This site poses a mixed chemical problem. Its strands expose aromatic and aliphatic side chains that favor burial, glutamates nearby need water or polar partners, and a proline-rich tail offers rings and backbone carbonyls but few hydrogen-bond donors. The target was a VOC family protein from Micromonospora globbae, possibly a single domain of it, and the binder was a nanobody. Nothing was tested at the bench, so all structures and effects on binding are a model's predictions.

Target sequence: MTVSNGVTWFEIGTERPDEAQRFYGDVFGWRFTEEGGGGATYRTTEAADGGIGGAIRGTDGAASTYAIFYVQVTDVEETCRRVEAAGGAVVVPAKTNPNGLTSAHLRDPAGNRFGVFTPPPAPGA

Starting nanobody: EVQLVESGGGLVQTGDSLRLSCAASGSTSGIDFMAWFRQAPGKQRELVARVDSDGVPNYADFAKVRFTISRDTAKQTVYLQMSSLRPEDTAVYYCAVFKGMMMYWGQGTQVTVSS

The predicted pose of the binder on its target:
């Protein structure tokens, strides 16, 4: 069974990913691995012992900075519908990456941004 | 960080069996599923089988009859029992785990099936 509605990841969006990496490394001792090819700015960390892992994502120039958690859910599109019905909003619509993971960014009614995702689906599911 | 070490590959004859093993170590709490992939020369990496945290297996169509995946949760180890091997099964076999929002990979173990 997968974790349902648990917080399992975080993401820090920033235009200055090198500075962010140094900051979290200096303050908390977090170590990062760069993911993807040249120009890619997704860097992952286990953070600290027993904690939730996460990433720093480099954003484009005018993009807002953020520090969000991700909730692992069973259905991202249904979660987006429930968020909207409860007075929230969809910031980045559901998107499925090449490995089959689906994710979205949402906002609660007060405007706090957060993410949701589902893991890659099983074959024949 | 999750570290994966594969073993059990080698050179075998058509019709032989092999058992691959992969041990996960390091930050292994929160692993959602463990999996085997393979990559033949000149081809894309493809899923062979995966097993979730409840021990439920799922197979690619080509693997359903001849291969069995299993997981030993106490040892954080995944196995691939391969039977009735054919030259088409020749590939590098990679262990993988999904944890958080990331897939982690082993370095691979070569399986070569001669005629």
């Amino acid at each position: 069974m997968t974790v349902s509605n648990g917080v399992t990841w975080f993401e820090i969006g920033t235009e200055r990913p090198d500075e962010a990496q140094r900051f979290y490394g200096d303050v908390f001792g977090w170590r990062f691995t760069e993911e993807g090819g040249g120009g890619a700015t997704y860097r992952t960390t286990e953070a600290a012992d027993g904690g939730i892992g996460g990433a720093i994502r480099g954003t484009d120039g005018a993009a807002s900075t953020y520090a969000i958690f991700y909730v692992q859910v069973t259905d991202v599109e249904e979660t987006c519908r429930r968020v909207e019905a409860a007075g929230g909003a969809v910031v980045v619509p559901a998107k499925t990456n090449p490995n089959g993971l689906t994710s979205a960014h949402l906002r609660d009614p007060a405007g706090n941004r957060f993410g949701v995702f589902t893991p890659p689906p099983a074959p024949g599911a | 960080e999750v570290q994966l070490v594969e073993s059990g590959g080698g050179l075998v004859q058509t019709g032989d069996s092999l058992r691959l093993s992969c041990a996960a170590s390091g930050s292994t709490s929160g692993i959602d599923f463990m999996a085997w992939f393979r990559q033949a020369p000149g081809k894309q990496r493809e899923l062979v089988a995966r097993v979730d945290s409840d021990g439920v297996p799922n197979y690619a169509d080509f693997a359903k009859v001849r291969f069995t995946i299993s997981r030993d949760t106490a040892k954080q180890t995944v196995y691939l029992q391969m039977s009735s091997l054919r030259p088409e099964d020749t590939a590098v076999y990679y262990c993988a785990v999904f944890k958080g929002m990331m897939m982690y990979w082993g370095q691979g173990t070569q399986v070569t099936v001669s005629s």

Numbering is sequential along each chain and follows no antibody scheme. Every edit was made to the binder, starting from the running best.

At the start, the binder's CDR3 laid Met101 against the target's Trp9, Tyr70, Leu101 and Phe117, and Met102 against the target's Trp9, Glu35 and Thr44. The binder's Lys99 formed a salt bridge with target Glu46, while its framework Leu47 touched target Pro123.

## Variant 1

Two CDR1 edits changed aspartate 32 to arginine and phenylalanine 33 to tyrosine. Asp32 had hydrogen-bonded to target Gln72, and Phe33 had rested on target Pro120. Predicted binding trailed far behind that of the running best. No reliable pose emerged, and either the charge reversal or the added hydroxyl could have been responsible.

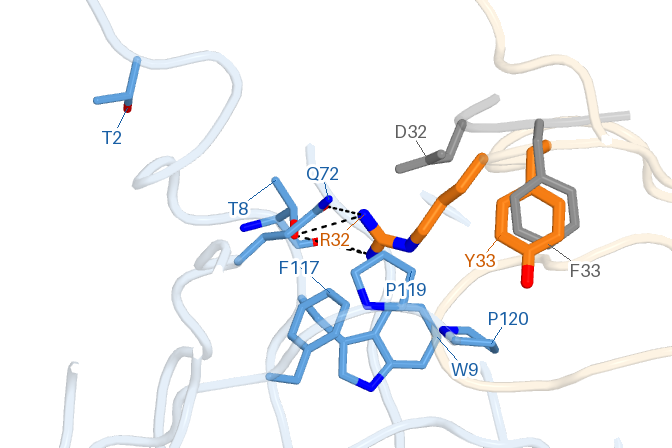
Aspartate 32 to arginine and phenylalanine 33 to tyrosine near target Gln72 and Pro120, with old side chains gray, new ones orange and target residues blue. In every panel, a dashed line is a polar contact in that particular model; the discussion ignores those that don't recur across predictions.

## Variant 2

This variant changed aspartate 54 to leucine in CDR2 and glycine 100 to tyrosine in CDR3. Asp54 had grazed target Met1, and Gly100 had lightly touched target Trp9, Thr8 and Phe117. The running best remained much the better predicted binder. The variant could not be placed confidently, perhaps because a ring did not fit where glycine had been.

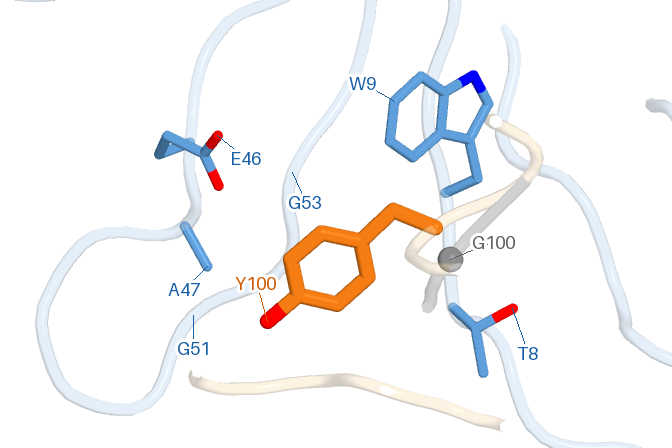
Glycine 100 to tyrosine, near target Thr8, Trp9 and Glu46.

## Variant 3

The edits were phenylalanine 33 to leucine, beside target Pro120, and tyrosine 104 to phenylalanine, at a CDR3 position that skimmed target Glu46. Together they greatly weakened the modelled interaction, leaving no dependable pose. Aromatic rings stack well against proline, so losing the ring at 33 may have mattered, though the missing hydroxyl at 104 could also have contributed.

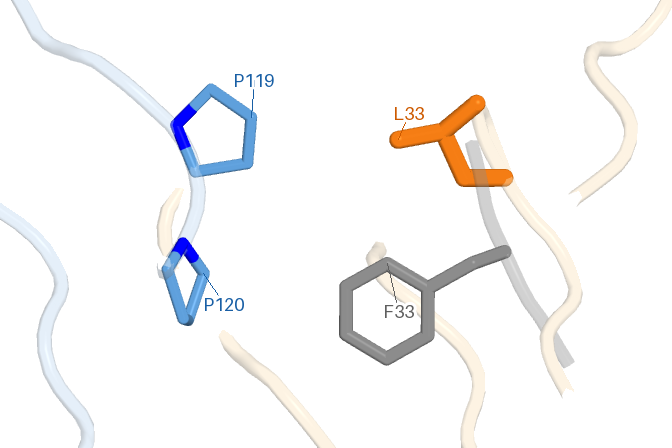
Phenylalanine 33 to leucine, near target Pro119 and Pro120.

## Variant 4

A single CDR2 edit changed arginine 50 to histidine. Arg50 had hydrogen-bonded to the backbone of target Pro120 and Pro121 while lying along Ala122 and Pro123. Predicted binding deteriorated sharply, with no convincing arrangement of the chains. Histidine probably lacked the reach and the spread of donors that let arginine engage the tail's carbonyls.

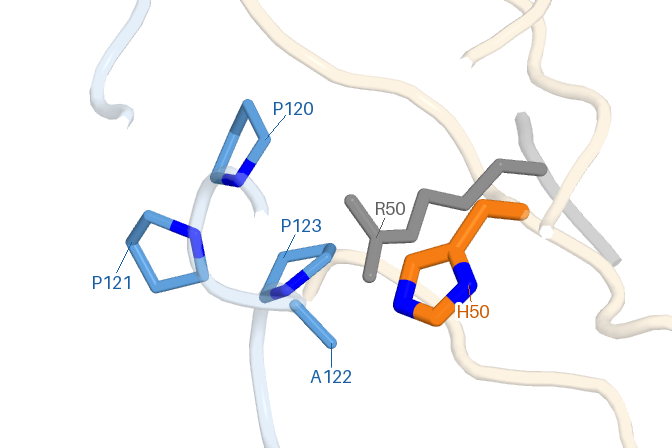
Arginine 50 to histidine, beside target Pro120 through Pro123.

## Variant 5

This variant combined phenylalanine 33 to proline with phenylalanine 98 to leucine. Both rings had touched target Pro120, and Phe98, in CDR3, had also covered target Leu101 and Pro119. Affinity was expected to fall steeply, and the pose was uncertain. Removing both rings plausibly left the target's prolines poorly covered, and the new proline may have distorted CDR1.

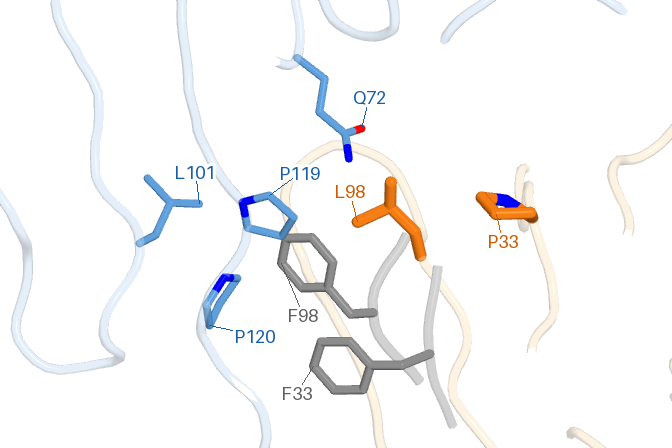
Phenylalanine 33 to proline and phenylalanine 98 to leucine, near target Leu101, Pro119 and Pro120.

## Variant 6

Next came serine 27 to tyrosine in CDR1, where the serine had brushed target Glu46, and glycine 100 to leucine, beside target Trp9. Computed affinity declined greatly, and no trustworthy complex formed. Crowding at 100 was again a possible cause, although the tyrosine's effect could not be separated.

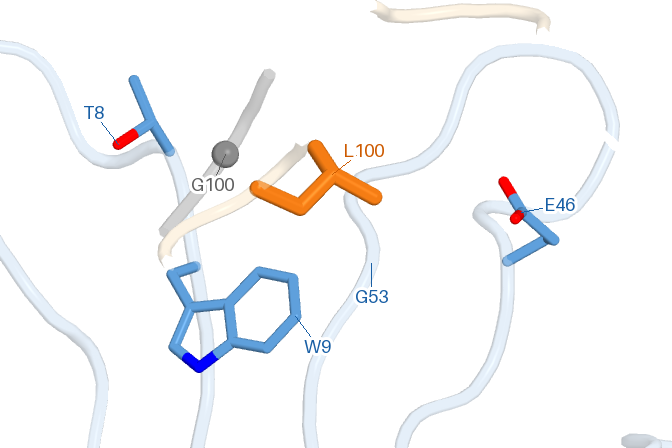
Glycine 100 to leucine, near target Thr8, Trp9 and Glu46.

## Variant 7

The edits were aspartate 54 to isoleucine, near target Met1, and phenylalanine 98 to tryptophan, over target Leu101, Pro119 and Pro120. Predicted binding fell well short of the running best. Without a credible pose, there were no contacts to show whether the lost charge, the larger ring or their combination was responsible.

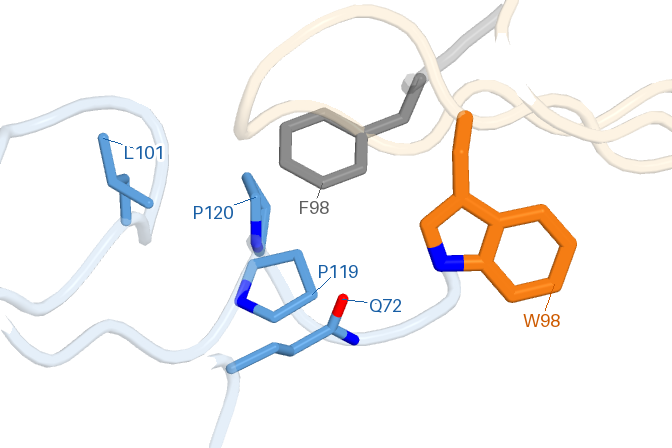
Phenylalanine 98 to tryptophan, near target Leu101, Pro119 and Pro120.

## Variant 8

The only edit was glycine 100 to arginine, at the position skirting target Thr8, Trp9 and Phe117. The running best was predicted to bind far better, and the variant found no reliable pose. This edit was enough by itself, suggesting that the position had little room or needed a backbone shape that glycine adopts most easily.

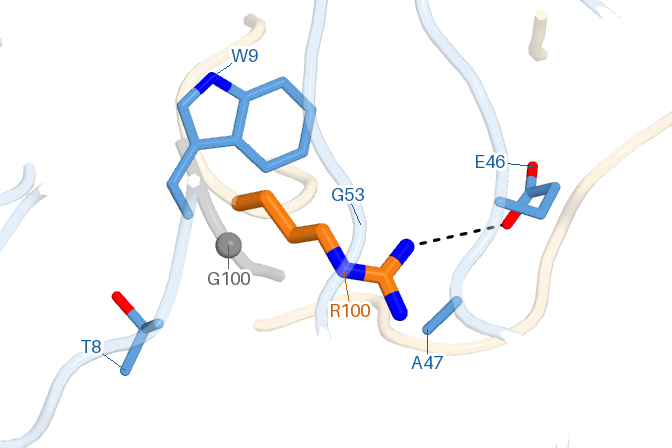
Glycine 100 to arginine, near target Thr8, Trp9 and Glu46.

## Variant 9

This variant changed serine 53 to aspartate in CDR2 and phenylalanine 98 to methionine. Ser53 had made no lasting contact, whereas Phe98 had covered target Leu101, Pro119 and Pro120. The pair weakened the predicted interaction. Met98 kept the same partners and Asp53 grazed target Met1, but the binder's Arg50 lost its hydrogen bond to the backbone of target Pro121. A flexible methionine may have supported the tail less well, or the new acid may have diverted the arginine.

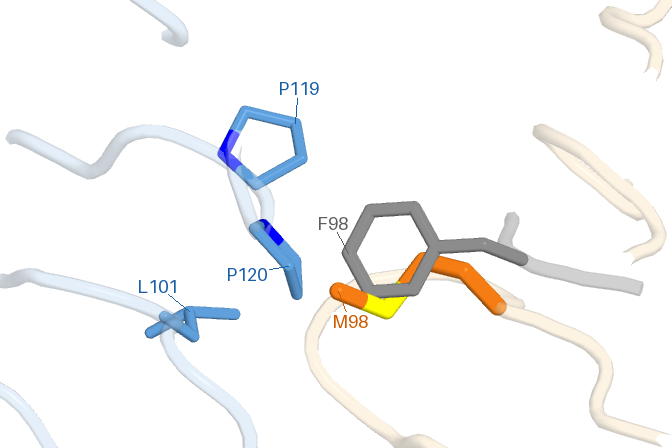
Phenylalanine 98 to methionine, near target Leu101, Pro119 and Pro120.

## Variant 10

The edits were arginine 50 to tyrosine, along the target's tail, and methionine 102 to valine, against target Trp9, Glu35 and Thr44. Modelled binding deteriorated badly, and the nanobody had no well-defined placement. Tyrosine could not supply arginine's array of donors, and valine was shorter than methionine, so either loss might explain the result.

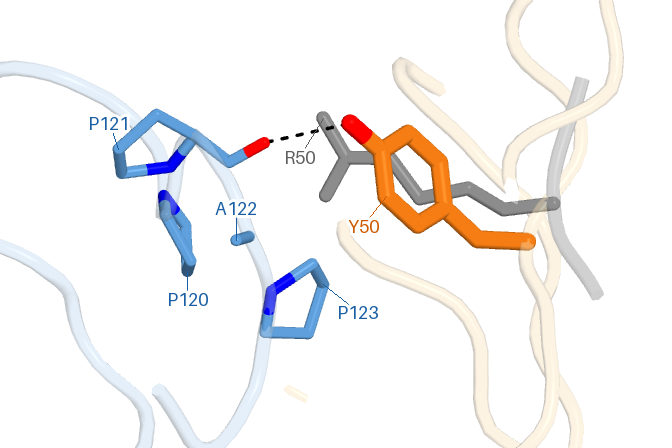
Arginine 50 to tyrosine, beside target Pro120 through Pro123.

## Variant 11

One CDR2 edit changed asparagine 58 to isoleucine, at a position touching target Ala122 and Pro123. Affinity was predicted to drop substantially. Ile58 kept both contacts, but the binder's Arg50 no longer lay against target Pro123. The branched side chain may have nudged the tail away, though that modest change hardly explained so large a loss.

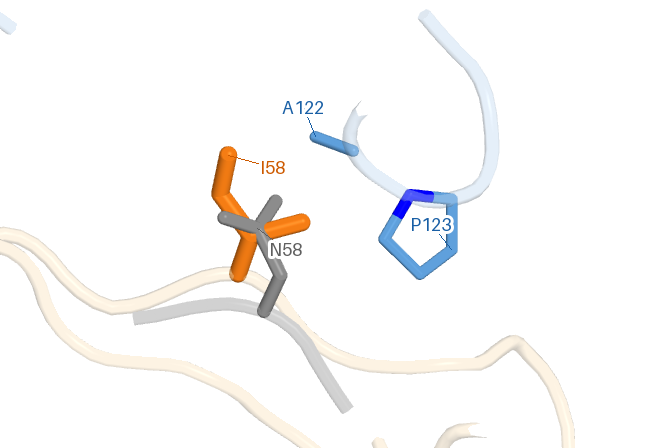
Asparagine 58 to isoleucine, beside target Ala122 and Pro123.

## Variant 12

This variant paired serine 27 to histidine, near target Glu46, with phenylalanine 98 to isoleucine, over target Leu101, Pro119 and Pro120. Computed affinity declined steeply, with no dependable pose. Isoleucine may have covered the prolines less well than a flat ring, but the histidine could have shared the blame.

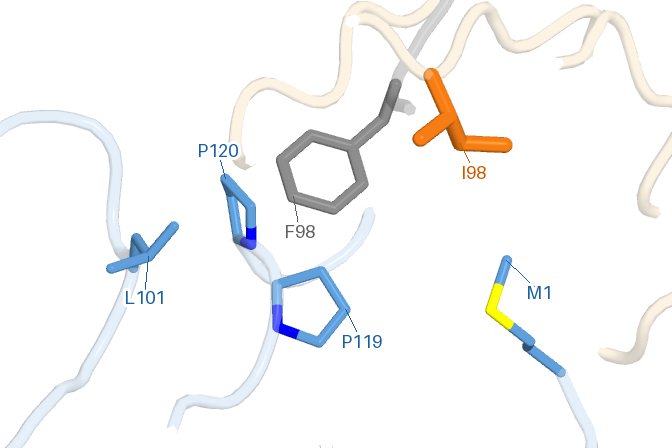
Phenylalanine 98 to isoleucine, near target Leu101, Pro119 and Pro120.

## Variant 13

The edits were aspartate 54 to tyrosine and glycine 100 to methionine, at positions lightly touching target Met1 and Trp9, respectively. Predicted binding lagged far behind the running best, and the docking was unresolved. The result fitted a need for glycine at 100, although position 54 had changed too.

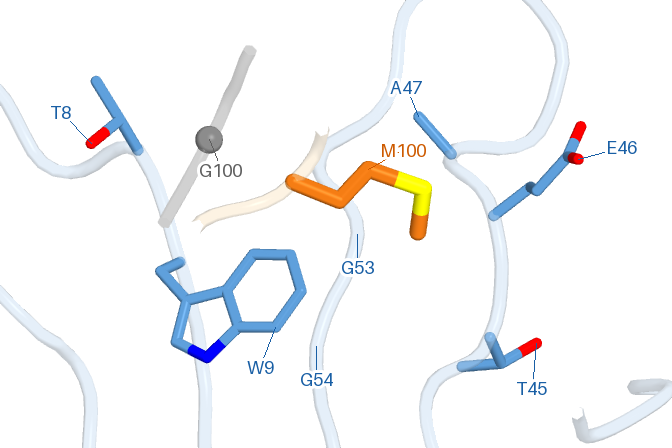
Glycine 100 to methionine, near target Thr8, Trp9 and Glu46.

## Variant 14

A single edit changed tyrosine 104 to lysine, where the ring had only skimmed target Glu46. The variant was predicted to outperform the running best. Lys104 formed a salt bridge with target Glu35, so a long, positive side chain probably suited this acidic edge better than a ring making little contact. The edit was carried forward.

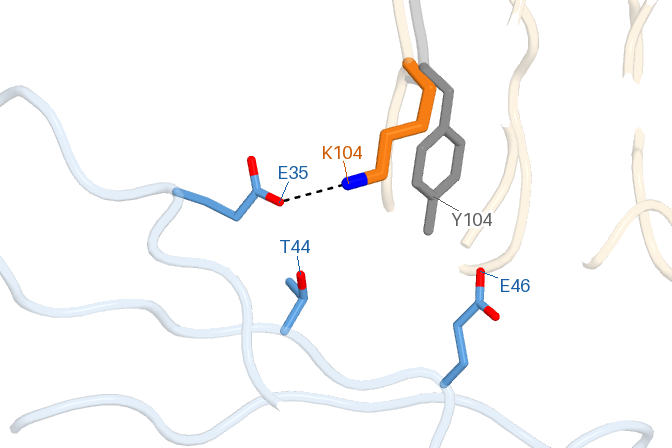
Tyrosine 104 to lysine, near target Glu35, Thr44 and Glu46.

## Variant 15

This variant changed serine 29 to arginine in CDR1 and methionine 103 to tyrosine in CDR3. Ser29 had brushed target Gly50, and Met103 had lacked a steady partner. The pair strengthened the modelled interaction. Arg29 still only grazed target Gly50, while Tyr103 settled against target Asn99 and Pro120. Another ring on the proline was a plausible source of the gain, but neither edit was tested alone. Both were kept.

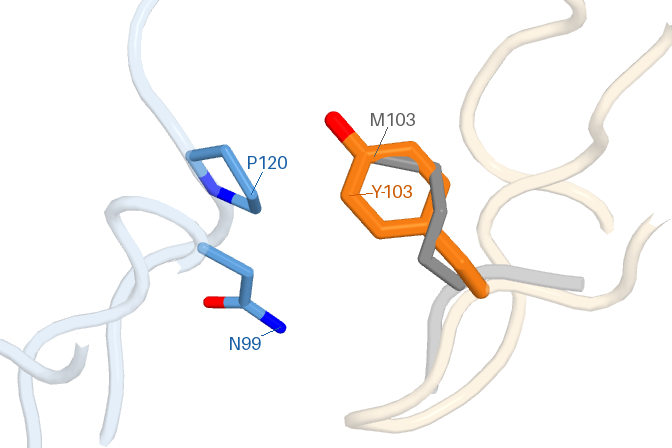
Methionine 103 to tyrosine, beside target Asn99 and Pro120.

## Variant 16

The edits were arginine 50 to serine and aspartate 54 to arginine. In the running best, Arg50 held the target's tail and Asp54 now hydrogen-bonded to the backbone of target Met1. Predicted binding worsened greatly, without a credible pose. Serine was probably too short to reach the tail's carbonyls, and the charge reversal at 54 may have added to the loss.

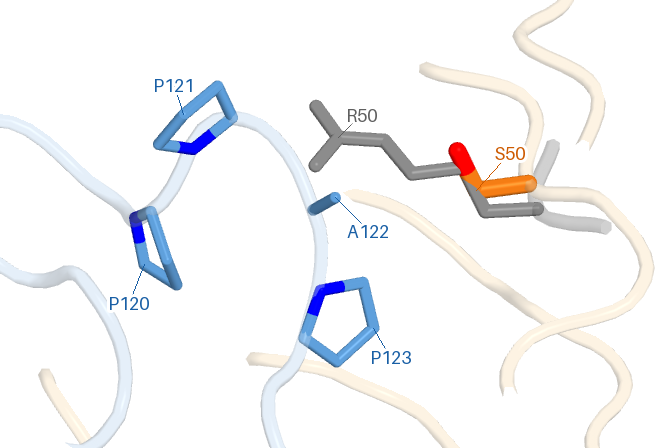
Arginine 50 to serine, beside target Pro120 through Pro123.

## Variant 17

This variant combined asparagine 58 to serine, beside target Ala122 and Pro123, with phenylalanine 98 to tryptophan, over target Leu101, Pro119 and Pro120. Affinity was expected to increase. Ser58 touched only Pro123 and Trp98 kept the old ring's partners, while the binder's Ser27 and Val2 backbone lost hydrogen bonds to target Glu46.

A broader ring may have covered the patch better, or serine may have given the tail room. The same tryptophan had fared poorly alongside Ile54 in the starting background, so either that partner had been harmful or the surroundings mattered. Both new edits were carried forward.

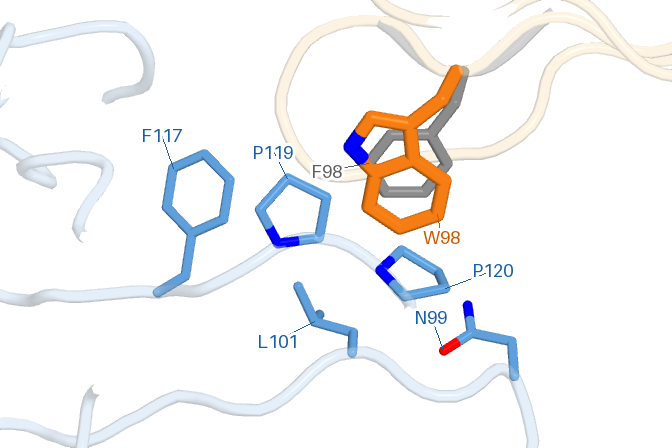
Phenylalanine 98 to tryptophan, near target Leu101, Pro119 and Pro120.

## Variant 18

The edits were serine 58 to tyrosine, against target Pro123, and tryptophan 98 to tyrosine, over target Leu101, Pro119 and Pro120. Computed affinity declined sharply, and no reliable pose remained. Bulk at 58 may have crowded the tail, as suspected for isoleucine, or a hydroxyl may have suited the nonpolar patch under 98 poorly.

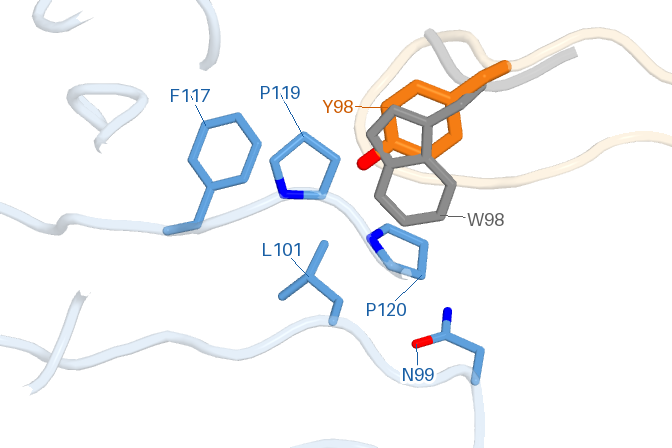
Tryptophan 98 to tyrosine, near target Leu101, Pro119 and Pro120.

## Variant 19

This variant changed arginine 29 to lysine and arginine 50 to lysine. Arg29 by now hydrogen-bonded to the backbone of target Gly50, and Arg50 to that of target Pro120 and Pro121. Predicted binding trailed the running best by a wide margin.

Lys29 merely brushed target Gly50. Lys50 kept the bond to target Pro120 and the contacts with Ala122 and Pro123, but missed Pro121. The binder's Met102 also left target Trp9. Its Trp98 gained target Asn99, and its Lys104 regained a lapsed salt bridge with target Glu35, without making up the loss. Both edits preserved charge, which suggested that arginine's hydrogen-bonding geometry mattered at one or both positions.

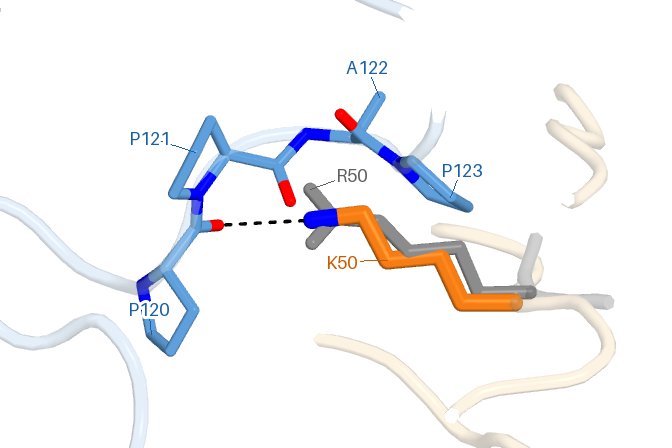
Arginine 50 to lysine, beside target Pro120 through Pro123.

## The overall best

Variant 17 was the best design, with a confidently modelled interface and far better predicted binding than the start. It carried Arg29, Ser58, Trp98, Tyr103 and Lys104.

Final nanobody: EVQLVESGGGLVQTGDSLRLSCAASGSTRGIDFMAWFRQAPGKQRELVARVDSDGVPSYADFAKVRFTISRDTAKQTVYLQMSSLRPEDTAVYYCAVWKGMMYKWGQGTQVTVSS

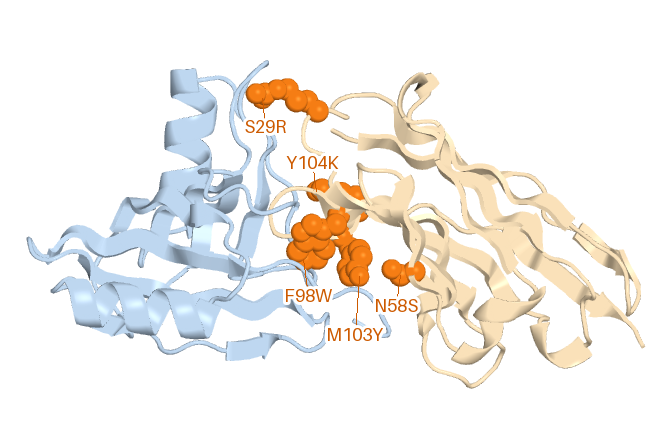
The final complex, with the target pale blue, the binder pale orange and side chains differing from the start as orange spheres.

## What this target wants

The predictions favored holding the target's proline-rich tail with both rings and hydrogen-bond donors. The binder's Phe33, Trp98 and Tyr103 gathered around target Pro120, Arg50 bonded to the tail's backbone, and Leu47 and a small Ser58 flanked target Pro123. Arg29 added a backbone hydrogen bond at target Gly50.

On the strands, the favored design kept flexible, nonpolar Met101 and Met102 against target Trp9 and its neighbors, next to Gly100. Positive charge suited the acidic edge, where the binder's Lys99 paired with target Glu46. Lys104 improved predicted binding by itself, although its bridge to target Glu35 was absent from the final model. The binder's Met101, Lys99 and Leu47 were never edited, so their importance rested on contacts alone.

The predictions argued against replacing Arg50, adding a side chain at 100 or putting bulk at 58. Variants that removed the ring at 33 or 98, or replaced Asp54, also fared poorly, though always alongside another edit, which makes those cautions less certain.